# Mutating an antibody Fv against a winged helix-turn-helix regulator

The target is a winged helix-turn-helix transcriptional regulator from Amycolatopsis rhizosphaerae, or possibly one domain of it.

Target sequence: MTYLYDQMADHMTERIASGDLAVNTMLPAEGPLARQYGVSLGTARRATNILRERGLVMKLRSKGTYVVARPEADTGGDDATGEPEPGHLALVQDDGS

Starting Fv: VH: QVQLQQSGPELVRPGVSVKISCKGSGHSFTDQALHWVRQSHVKSLEWIGVISPILDNRNYNQRFKGKATMTVDKSSSTAYLELARLTSEDSAIYYCSRFVPGGSSNFDYWGQGTTLTVSS VL: DIMLTQSPLSLPVSLGDQASISCRSSQGLYYDGDYNYLEWYLQKPGQSPKLLIYKGSIRASGVPDRFSGSGSGTDFILKISRVEAEDLGVYYCFQDLDLLYTFGGGTKLEIK

Folding the sequences together gives this model.
Amino acid sequence: MTYLYDQMADHMTERIASGDLAVNTMLPAEGPLARQYGVSLGTARRATNILRERGLVMKLRSKGTYVVARPEADTGGDDATGEPEPGHLALVQDDGS
Amino acid sequence: QVQLQQSGPELVRPGVSVKISCKGSGHSFTDQALHWVRQSHVKSLEWIGVISPILDNRNYNQRFKGKATMTVDKSSSTAYLELARLTSEDSAIYYCSRFVPGGSSNFDYWGQGTTLTVSS
Amino acid sequence: DIMLTQSPLSLPVSLGDQASISCRSSQGLYYDGDYNYLEWYLQKPGQSPKLLIYKGSIRASGVPDRFSGSGSGTDFILKISRVEAEDLGVYYCFQDLDLLYTFGGGTKLEIK
């Protein structure tokens, strides 16, 4: 089971790889991104944080989030090992109430 | 430019199902989320749900779970709203709506509306 | 579970009057440090709703400056400084905190 923020981050990674989101350009703000993808602001923030952890974007204070690198040219994708978070059950325990 | 063209009015009996369409044109239809909203005389505007063709994901207002089913046919750039087990309380105008790139809200652009009348 | 309560339900005016429409939420809305995320829509007879104001106070493209939005916390107001015939219709407030999309019940602006 893949969380929505992972799916969004993967889709945005593909957009960066294809040049749809060009290096040295600014990402849309979190609001517009959330509206485009049909997700919550929290999901969009988490997806953007994942892109930053992947080294693809950089947040510039007071200016926004910039695309700074393309993903590796290796399209195999099978080399991904280990998930950074637990699977589906993490959603159940993190409701904050 | 995005245009949203909805199917025509429906007059149906209680207990049946109906499927309303919303056809997009212009820019890529499948790279943006699409919302469904209904408007009745009694309850005014109600958000039904959002479908994300990008993520192949659907989020429904709890009040419409089991009532509404949203789908998208990417090849024809057409979204569908299916409404089941219709009652007179489902009589309303049904709109599809979406964000426009460079726009300001989830509902920057609206289809023309599809009037559904459920009568005995 | 966020409710938006509009008042009045009907607002009769003469052309040229100032009009004020209230929207109260059952809890605080999304706030980004600068703006509260409340929107206002106008639906003219026979038409789909159209966006007037977003982020509580920002006019959408093409909206005349006689429309202004204000408010914070749970209380929001739309003002029209000089009502024109094209302003008649039903006004709705809207919020979208965490995909809890809620419209207000509407305020009909009509001629006395």
């Amino acid at each position: 089971m893949t969380y929505l923020y992972d799916q969004m981050a993967d889709h945005m990674t593909e957009r960066i790889a294809s040049g749809d989101l060009a290096v040295n350009t600014m990402l849309p703000a979190e609001g517009p991104l959330a509206r485009q993808y049909g997700v919550s602001l929290g999901t969009a923030r988490r997806a953007t944080n994942i892109l930053r952890e992947r080294g693809l974007v950089m947040k510039l204070r007071s200016k926004g989030t910039y695309v700074v690198a393309r993903p590796e040219a290796d399209t195999g994708g099978d080399d991904a090992t280990g998930e950074p978070e637990p699977g589906h059950l993490a959603l159940v325990q993190d409701d904050g109430s | 430019q995005v245009q949203l063209q909805q199917s025509g009015p429906e007059l149906v009996r209680p207990g049946v199902s109906v499927k309303i369409s919303c056809k997009g044109s212009g820019h890529s239809f499948t790279d943006q989320a699409l919302h469904w909203v209904r408007q009745s005389h009694v309850k005014s505007l109600e958000w039904i749900g959002v479908i994300s063709p990008i993520l192949d994901n659907r989020n429904y207002n709890q009040r419409f779970k089991g009532k509404a089913t949203m789908t998208v046919d990417k090849s024809s750039s057409t979204a569908y709203l299916e409404l089941a087990r219709l009652t007179s309380e489902d009589s309303a105008i049904y709109y599809c709506s979406r964000f426009v790139p460079g726009g300001s809200s989830n509902f920057d652009y609206w289809g023309q509306g599809t009037t559904l009348t459920v009568s005995s | 579970d966020i409710m938006l309560t509009q008042s009045p339900l009907s607002l009769p005016v003469s052309l040229g009057d100032q009009a004020s429409i209230s929207c109260r939420s059952s809890q605080g809305l999304y706030y980004d440090g600068d703006y509260n995320y409340l929107e206002w829509y106008l639906q003219k007879p026979g038409q789909s709703p159209k966006l007037l104001i977003y982020k509580g106070s920002i006019r959408a493209s093409g909206v005349p400056d006689r429309f202004s939005g204000s408010g914070s916390g749970t209380d929001f107001i739309l003002k029209i400084s000089r009502v024109e015939a094209e302003d008649l219709g039903v006004y709705y407030c809207f919020q979208d905190l965490d995909l809890l999309y809620t419209f207000g019940g509407g305020t009909k602006l009509e001629i006395k």

The site combines a face of the target's first helix, including L4, Q7, M8 and H11, with the helix from E30 to Y37 and the loop leading to L41. Antibody residues carry a VH or VL prefix, target residues have none, and numbering is sequential along each chain.

All structures and binding effects described here are inferred by computation, and none is measured. Each design is made from, and compared with, the best one so far, called the parent sequence.

## 1. VH I54L + VH L55Q + VH F99E

VH I54 rests on H11, Q36 and Y37, VH L55 on L4, Q7, M8 and Y37, and VH F99 on P32, R35 and Q36. Replacing all three brings a large predicted loss, with no reliable placement of the Fv. Making two hydrophobic contact residues polar is a plausible cause, though the mutations cannot be separated.

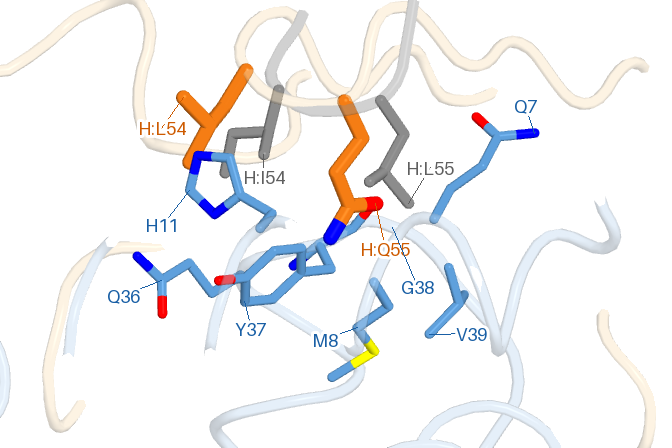
VH I54L + VH L55Q are overlaid on the parent pose near Q7, M8, H11 and Y37, with old side chains gray, new ones orange and target residues blue. Only one of the repeated predictions is pictured each time, with dashes for its possible hydrogen bonds; the text follows the consensus of the predictions, so the two can differ.

## 2. VL D96S

VL D96, in CDR-L3, has no consistent contact with the target. With serine the modelled interaction gets stronger, and this design becomes the parent sequence.

The serine lies against R35 and hydrogen-bonds to it. The Fv shifts, bringing VH V50 onto G38 and letting VH N57 and VH N59 bond to that glycine's backbone, while VH N106 leaves R35 and VL Y30 loses its bond to R45. A small neutral residue may let the Fv settle better around R35, even though aspartate has the complementary charge.

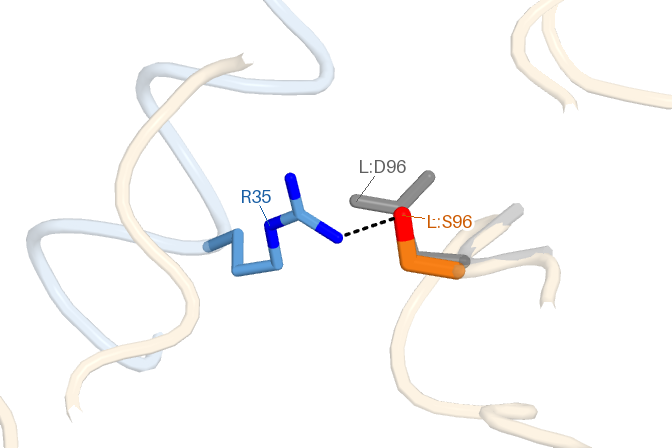
VL D96S is shown beside R35, with the old binder overlaid on the new pose.

## 3. VH S52E + VL Y30P + VL S96K

VH S52 hydrogen-bonds to the Y37 backbone, and VL S96 to R35. VL Y30 covers A29, G31, P32 and L41 and bonds to the G31 backbone. The calculation strongly disfavors this combination and finds no dependable binding mode. Each mutation is suspect: glutamate may crowd the target backbone, proline removes a broad aromatic surface, and lysine brings positive charge toward an arginine.

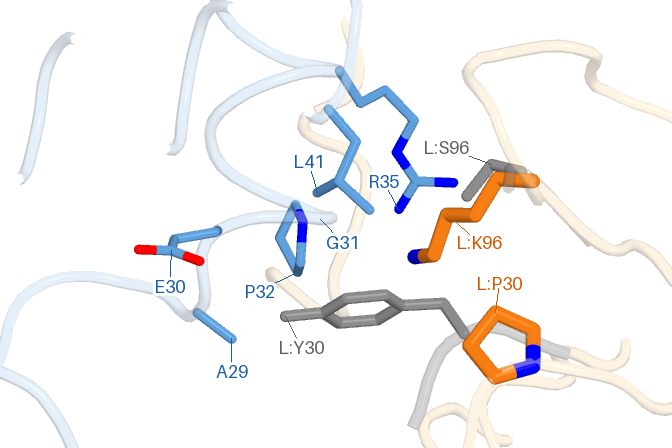
VL Y30P + VL S96K are overlaid on the parent pose near G31, P32, R35 and L41.

## 4. VH S52D + VH N59R + VL Y30W

All three original residues bond to target backbone: VH S52 at Y37, VH N59 at G38 and VL Y30 at G31. The modelled interaction gets much weaker, and the arrangement of the complex becomes uncertain. Such bonds need precise spacing, which larger side chains probably upset.

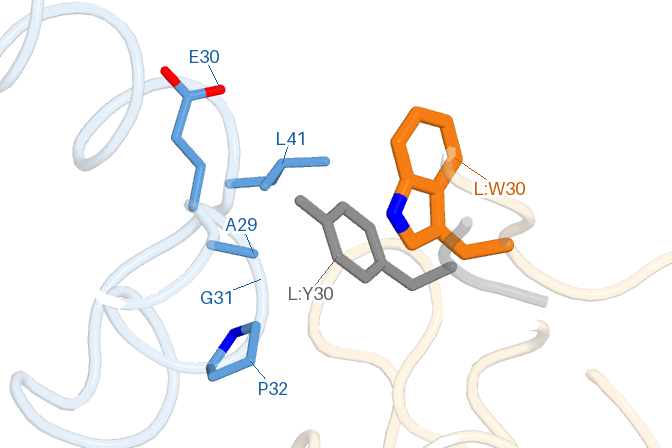
VL Y30W is overlaid on the parent pose beside A29, E30, G31, P32 and L41.

## 5. VL E39K

VL E39 forms a salt bridge with R35. Reversing its charge is enough for a large predicted loss, and no trustworthy pose remains. The likely reason is that attraction to R35 turns into repulsion.

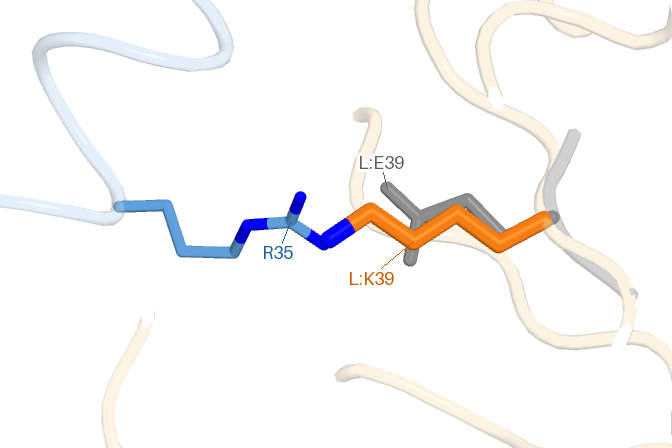
VL E39K is overlaid on the parent pose next to R35.

## 6. VH P101R

VH P101, in CDR-H3, only grazes P32 and R35. Arginine leaves predicted binding about level, and the parent sequence stays. The new side chain sits near R15, another positive charge, and VH F99 loses a backbone hydrogen bond with R35. Neither change looks helpful, so the position seems forgiving.

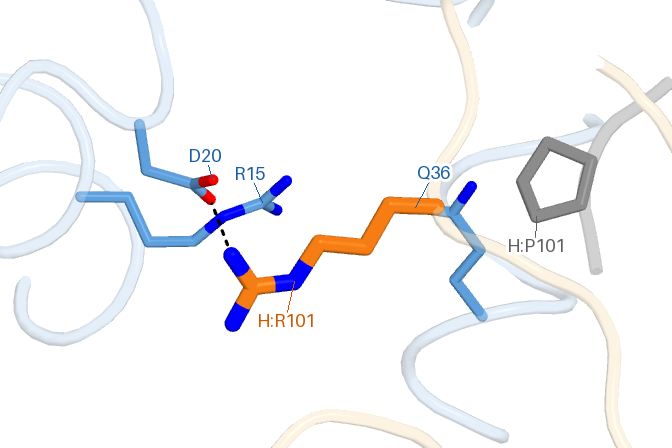
VH P101R is shown with R15, D20 and Q36, with the old binder overlaid on the new pose.

## 7. VH P101I

The same proline, lightly touching P32 and R35, now becomes isoleucine. The calculation has no real preference, so the mutation is not kept. Isoleucine makes fuller contact with both residues as the pose shifts, but that packing brings no evident benefit.

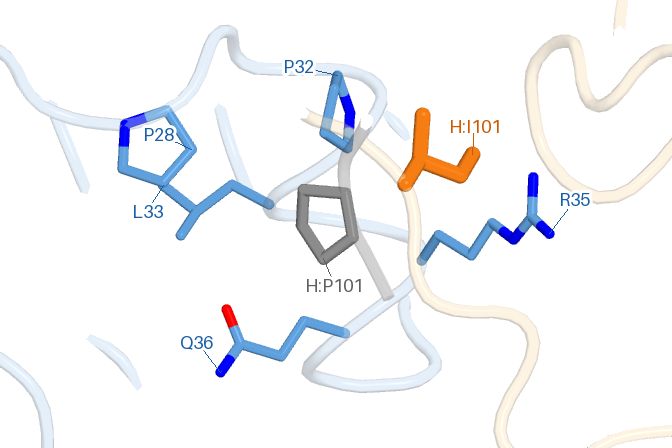
VH P101I is shown with P28, P32, L33, R35 and Q36.

## 8. VH V100K

VH V100 makes only glancing contact with R35. Lysine here is disfavored by the calculation. It finds no lasting partner, and the Fv shifts. Valine may help shape CDR-H3, or extra positive charge may be unwelcome near R35, but the contacts do not settle the matter.

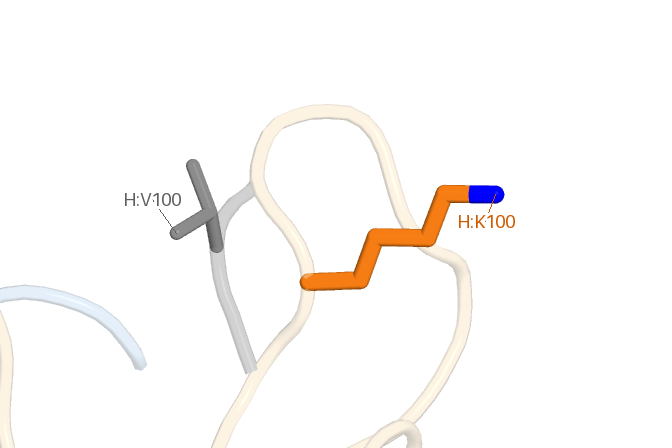
VH V100K is shown with no target residue near enough to draw.

## 9. VH S52D + VH I54V + VL S96D

In the parent sequence, VH S52 bonds to the Y37 backbone, VH I54 touches H11, and VL S96 bonds to R35. The result is a large predicted loss.

In a shifted pose, VH V54 still touches H11 and VL D96 forms a salt bridge with R35, while VH D52 meets Y37 without the hydrogen bond. Losing that bond and reversing design 2 may both contribute. A new salt bridge does not guarantee a predicted gain.

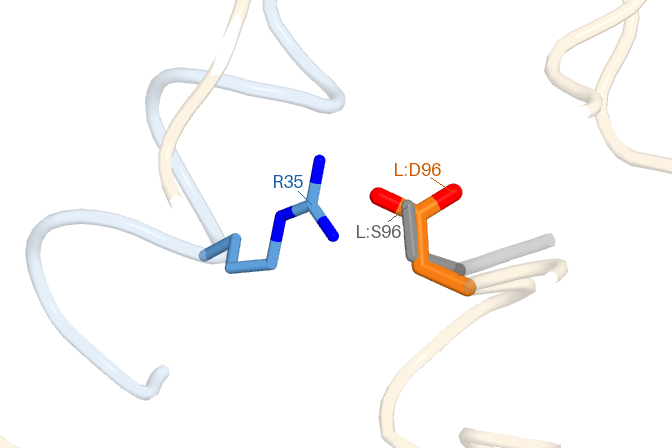
VL S96D is shown beside R35.

## 10. VH L55A

VH L55 lies across Q7, M8 and Y37. When it is trimmed to alanine, the modelled interaction gets weaker. Alanine scarcely reaches L4 and Q7. VH P53 picks up Y37 and VH I54 picks up L4 and M8, but these neighbors apparently cannot replace the leucine's nonpolar bulk.

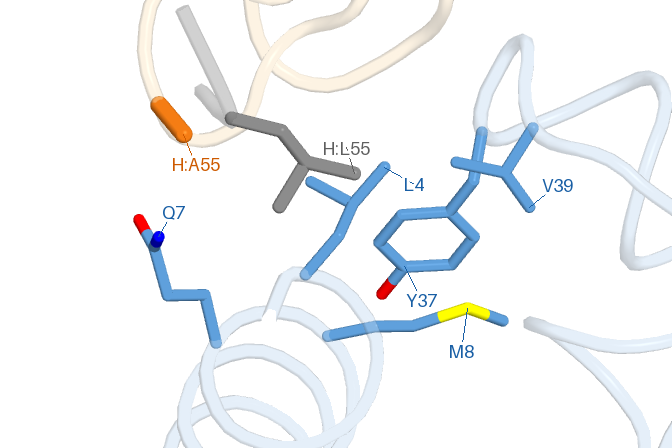
VH L55A is shown with L4, Q7, M8, Y37 and V39.

## 11. VH S52D

VH S52, the partner of the Y37 backbone, now changes alone. The predicted loss is large, and the Fv cannot be placed with confidence. This mutation could therefore account for designs 4 and 9, although that does not clear their other changes. Aspartate and glutamate are larger than serine, charged, and lack its hydroxyl donor, so both probably fit poorly against this backbone.

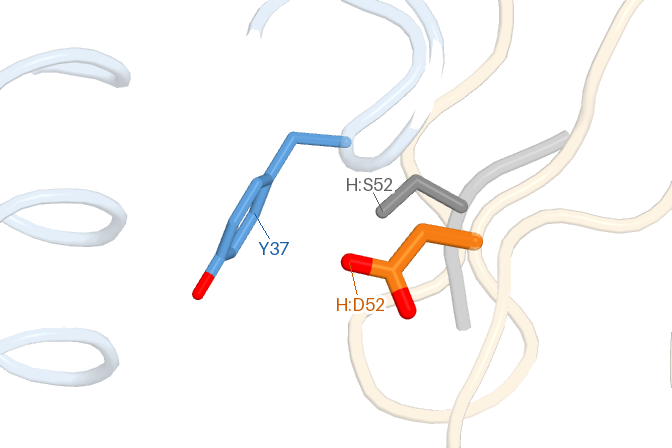
VH S52D is overlaid on the parent pose beside Y37.

## 12. VH Q32F

VH Q32, in CDR-H1, contacts Q36. Phenylalanine gives a predicted gain and joins VL D96S in the parent sequence.

The ring keeps Q36 and also reaches H11, R15 and Y37, spanning both helices. Its broad, flat surface probably suits the neighboring histidine, arginine and tyrosine well enough to outweigh the loss of the bond between VH N57 and G38.

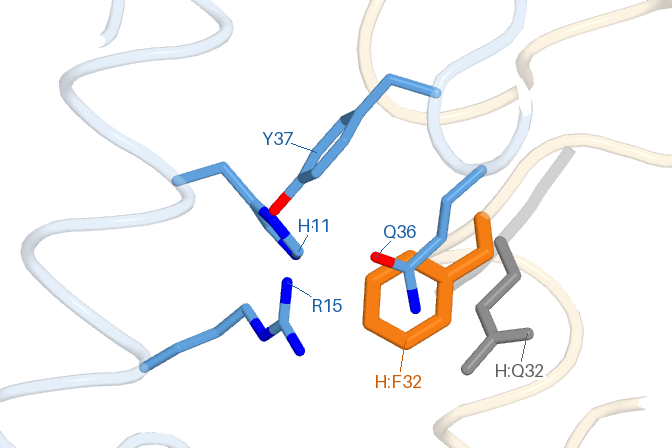
VH Q32F is shown among H11, R15, Q36 and Y37.

## 13. VH A33W + VL Y30M + VL Y37I

VH A33 shares a main-chain hydrogen bond with Q36 and sits against target Y37. VL Y30 bonds to the G31 backbone and touches L41, while VL Y37 rests on P32. This design is heavily disfavored by the calculation, with no convincing pose. Tryptophan may be too large where the two backbones meet, though removing the tyrosines could matter as much.

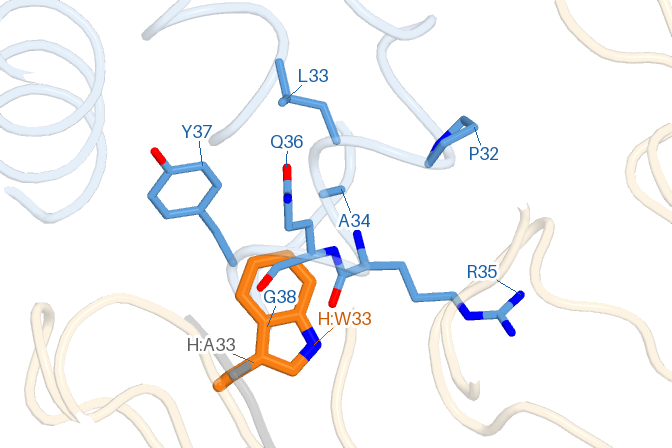
VH A33W is overlaid on the parent pose beside target residues P32 through G38.

## 14. VH N57V

VH N57 touches L4. Valine makes the modelled interaction far weaker. It still contacts L4, but the Fv adopts a different pose. That retained contact does not explain the loss, and a β-branched, nonpolar residue may simply be a poor fit for this part of CDR-H2.

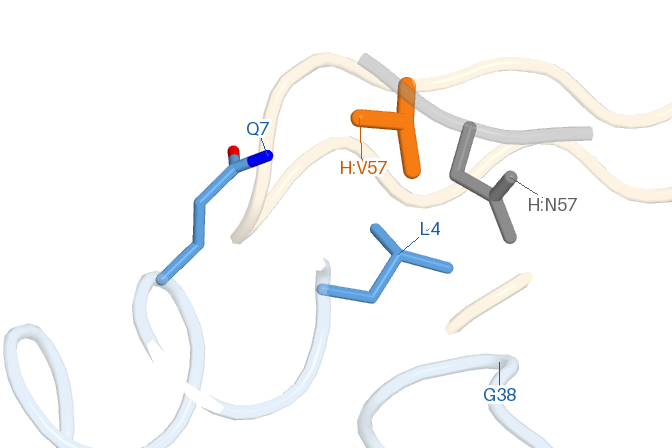
VH N57V is shown with L4, Q7 and G38.

## 15. VL D98Y

VL D98 lies against L41 and hydrogen-bonds to its backbone. A predicted loss follows the change to tyrosine, which holds no stable target contact. As the pose shifts, VL Y31 engages L41 and R45, but VL Y30 lets go of G31 and L41. Aspartate probably suits an exposed backbone amide at the start of a helix, a role tyrosine would struggle to fill.

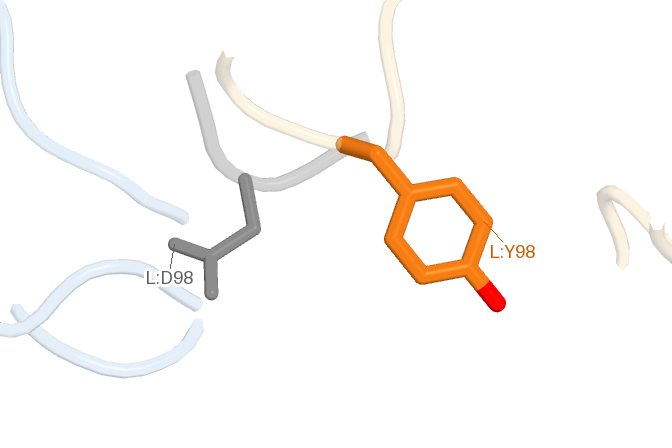
VL D98Y is shown with the old binder overlaid on the new pose and no target residue within drawing range.

## 16. VL L100S

VL L100 has no persistent target contact. Predicted binding is essentially unchanged with serine, and the parent sequence is retained. Serine also stays clear of the target, which probably explains the tolerance. VL Y30 gains a bond to the E30 backbone without apparent effect.

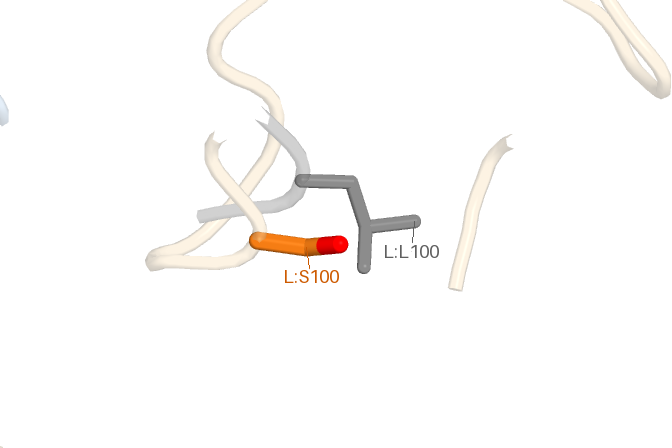
VL L100S is shown with no target residue close enough to include.

## 17. VH I54L + VH P101I + VL D34I

VH I54 touches H11, VH P101 touches R35, and VL D34 has no regular partner. Together the mutations are favored by the calculation, and all three are carried forward.

VH L54 reaches Y37 as well as H11. VH I101 lies against P28, P32 and Q36 and makes backbone hydrogen bonds with R15 and Q36, while VL I34 just brushes S62 and K63. VH N57 regains its G38 bond, and VL Y30 adds contacts with E30 and P32. In exchange, VH L55 leaves M8 and Y37, and VH F99 loses its backbone bond with R35.

Better nonpolar packing is a reasonable explanation, but no single mutation can take the credit. VH P101I alone is neutral in design 7, on an earlier parent sequence.

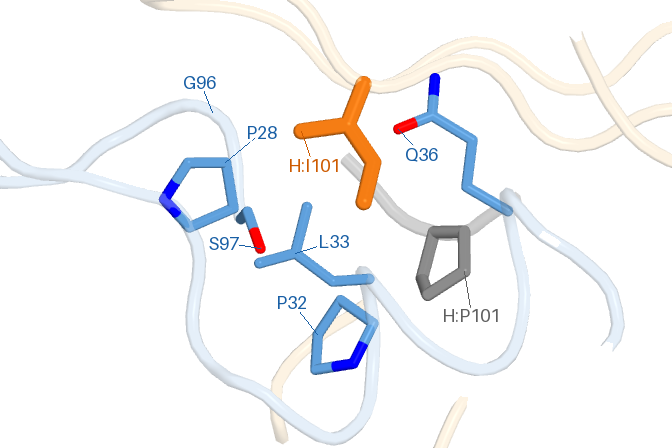
VH P101I is shown near P28, P32, L33 and Q36, with the old binder overlaid on the new pose.

## The resulting Fv

Design 17 is the best overall, with a large predicted gain over the start and a confidently modelled interface. It carries VH Q32F + VH I54L + VH P101I + VL D34I + VL D96S.

Final sequence: VH: QVQLQQSGPELVRPGVSVKISCKGSGHSFTDFALHWVRQSHVKSLEWIGVISPLLDNRNYNQRFKGKATMTVDKSSSTAYLELARLTSEDSAIYYCSRFVIGGSSNFDYWGQGTTLTVSS VL: DIMLTQSPLSLPVSLGDQASISCRSSQGLYYDGIYNYLEWYLQKPGQSPKLLIYKGSIRASGVPDRFSGSGSGTDFILKISRVEAEDLGVYYCFQSLDLLYTFGGGTKLEIK

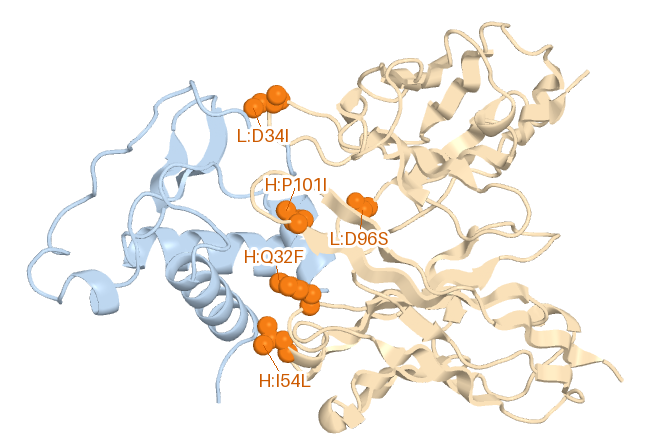
The whole final complex has the target in pale blue, the binder in pale orange and the side chains that differ from the start as orange spheres.

## What this target wants from a binder

The predictions favor a binder that surrounds R35, with an acid at VL E39 and aromatic residues at VH F99, VL Y41, VL F94 and VL Y101. Nearby, they prefer small, neutral VL S96 to aspartate, although its direct contact with R35 does not persist in the final model.

Along the target backbone from Q36 to L41, they favor compact residues that make hydrogen bonds: VH A33 through its main chain, and the polar VH S52, VH N57, VH N59 and VL D98. Single mutations support VH S52, VH N57 and VL D98.

Toward the first helix and Y37, they favor an aromatic ring at VH F32 and aliphatic bulk at VH L54 and VH L55. VL Y30, VL Y37 and VH I101 cover the surface around P32, though their individual benefit is unproven.

The calculations argue against lysine in place of VL E39 or VH V100, an acid at VH S52, valine at VH N57, alanine at VH L55 and tyrosine at VL D98. They leave more freedom at VH position 101 and VL position 100.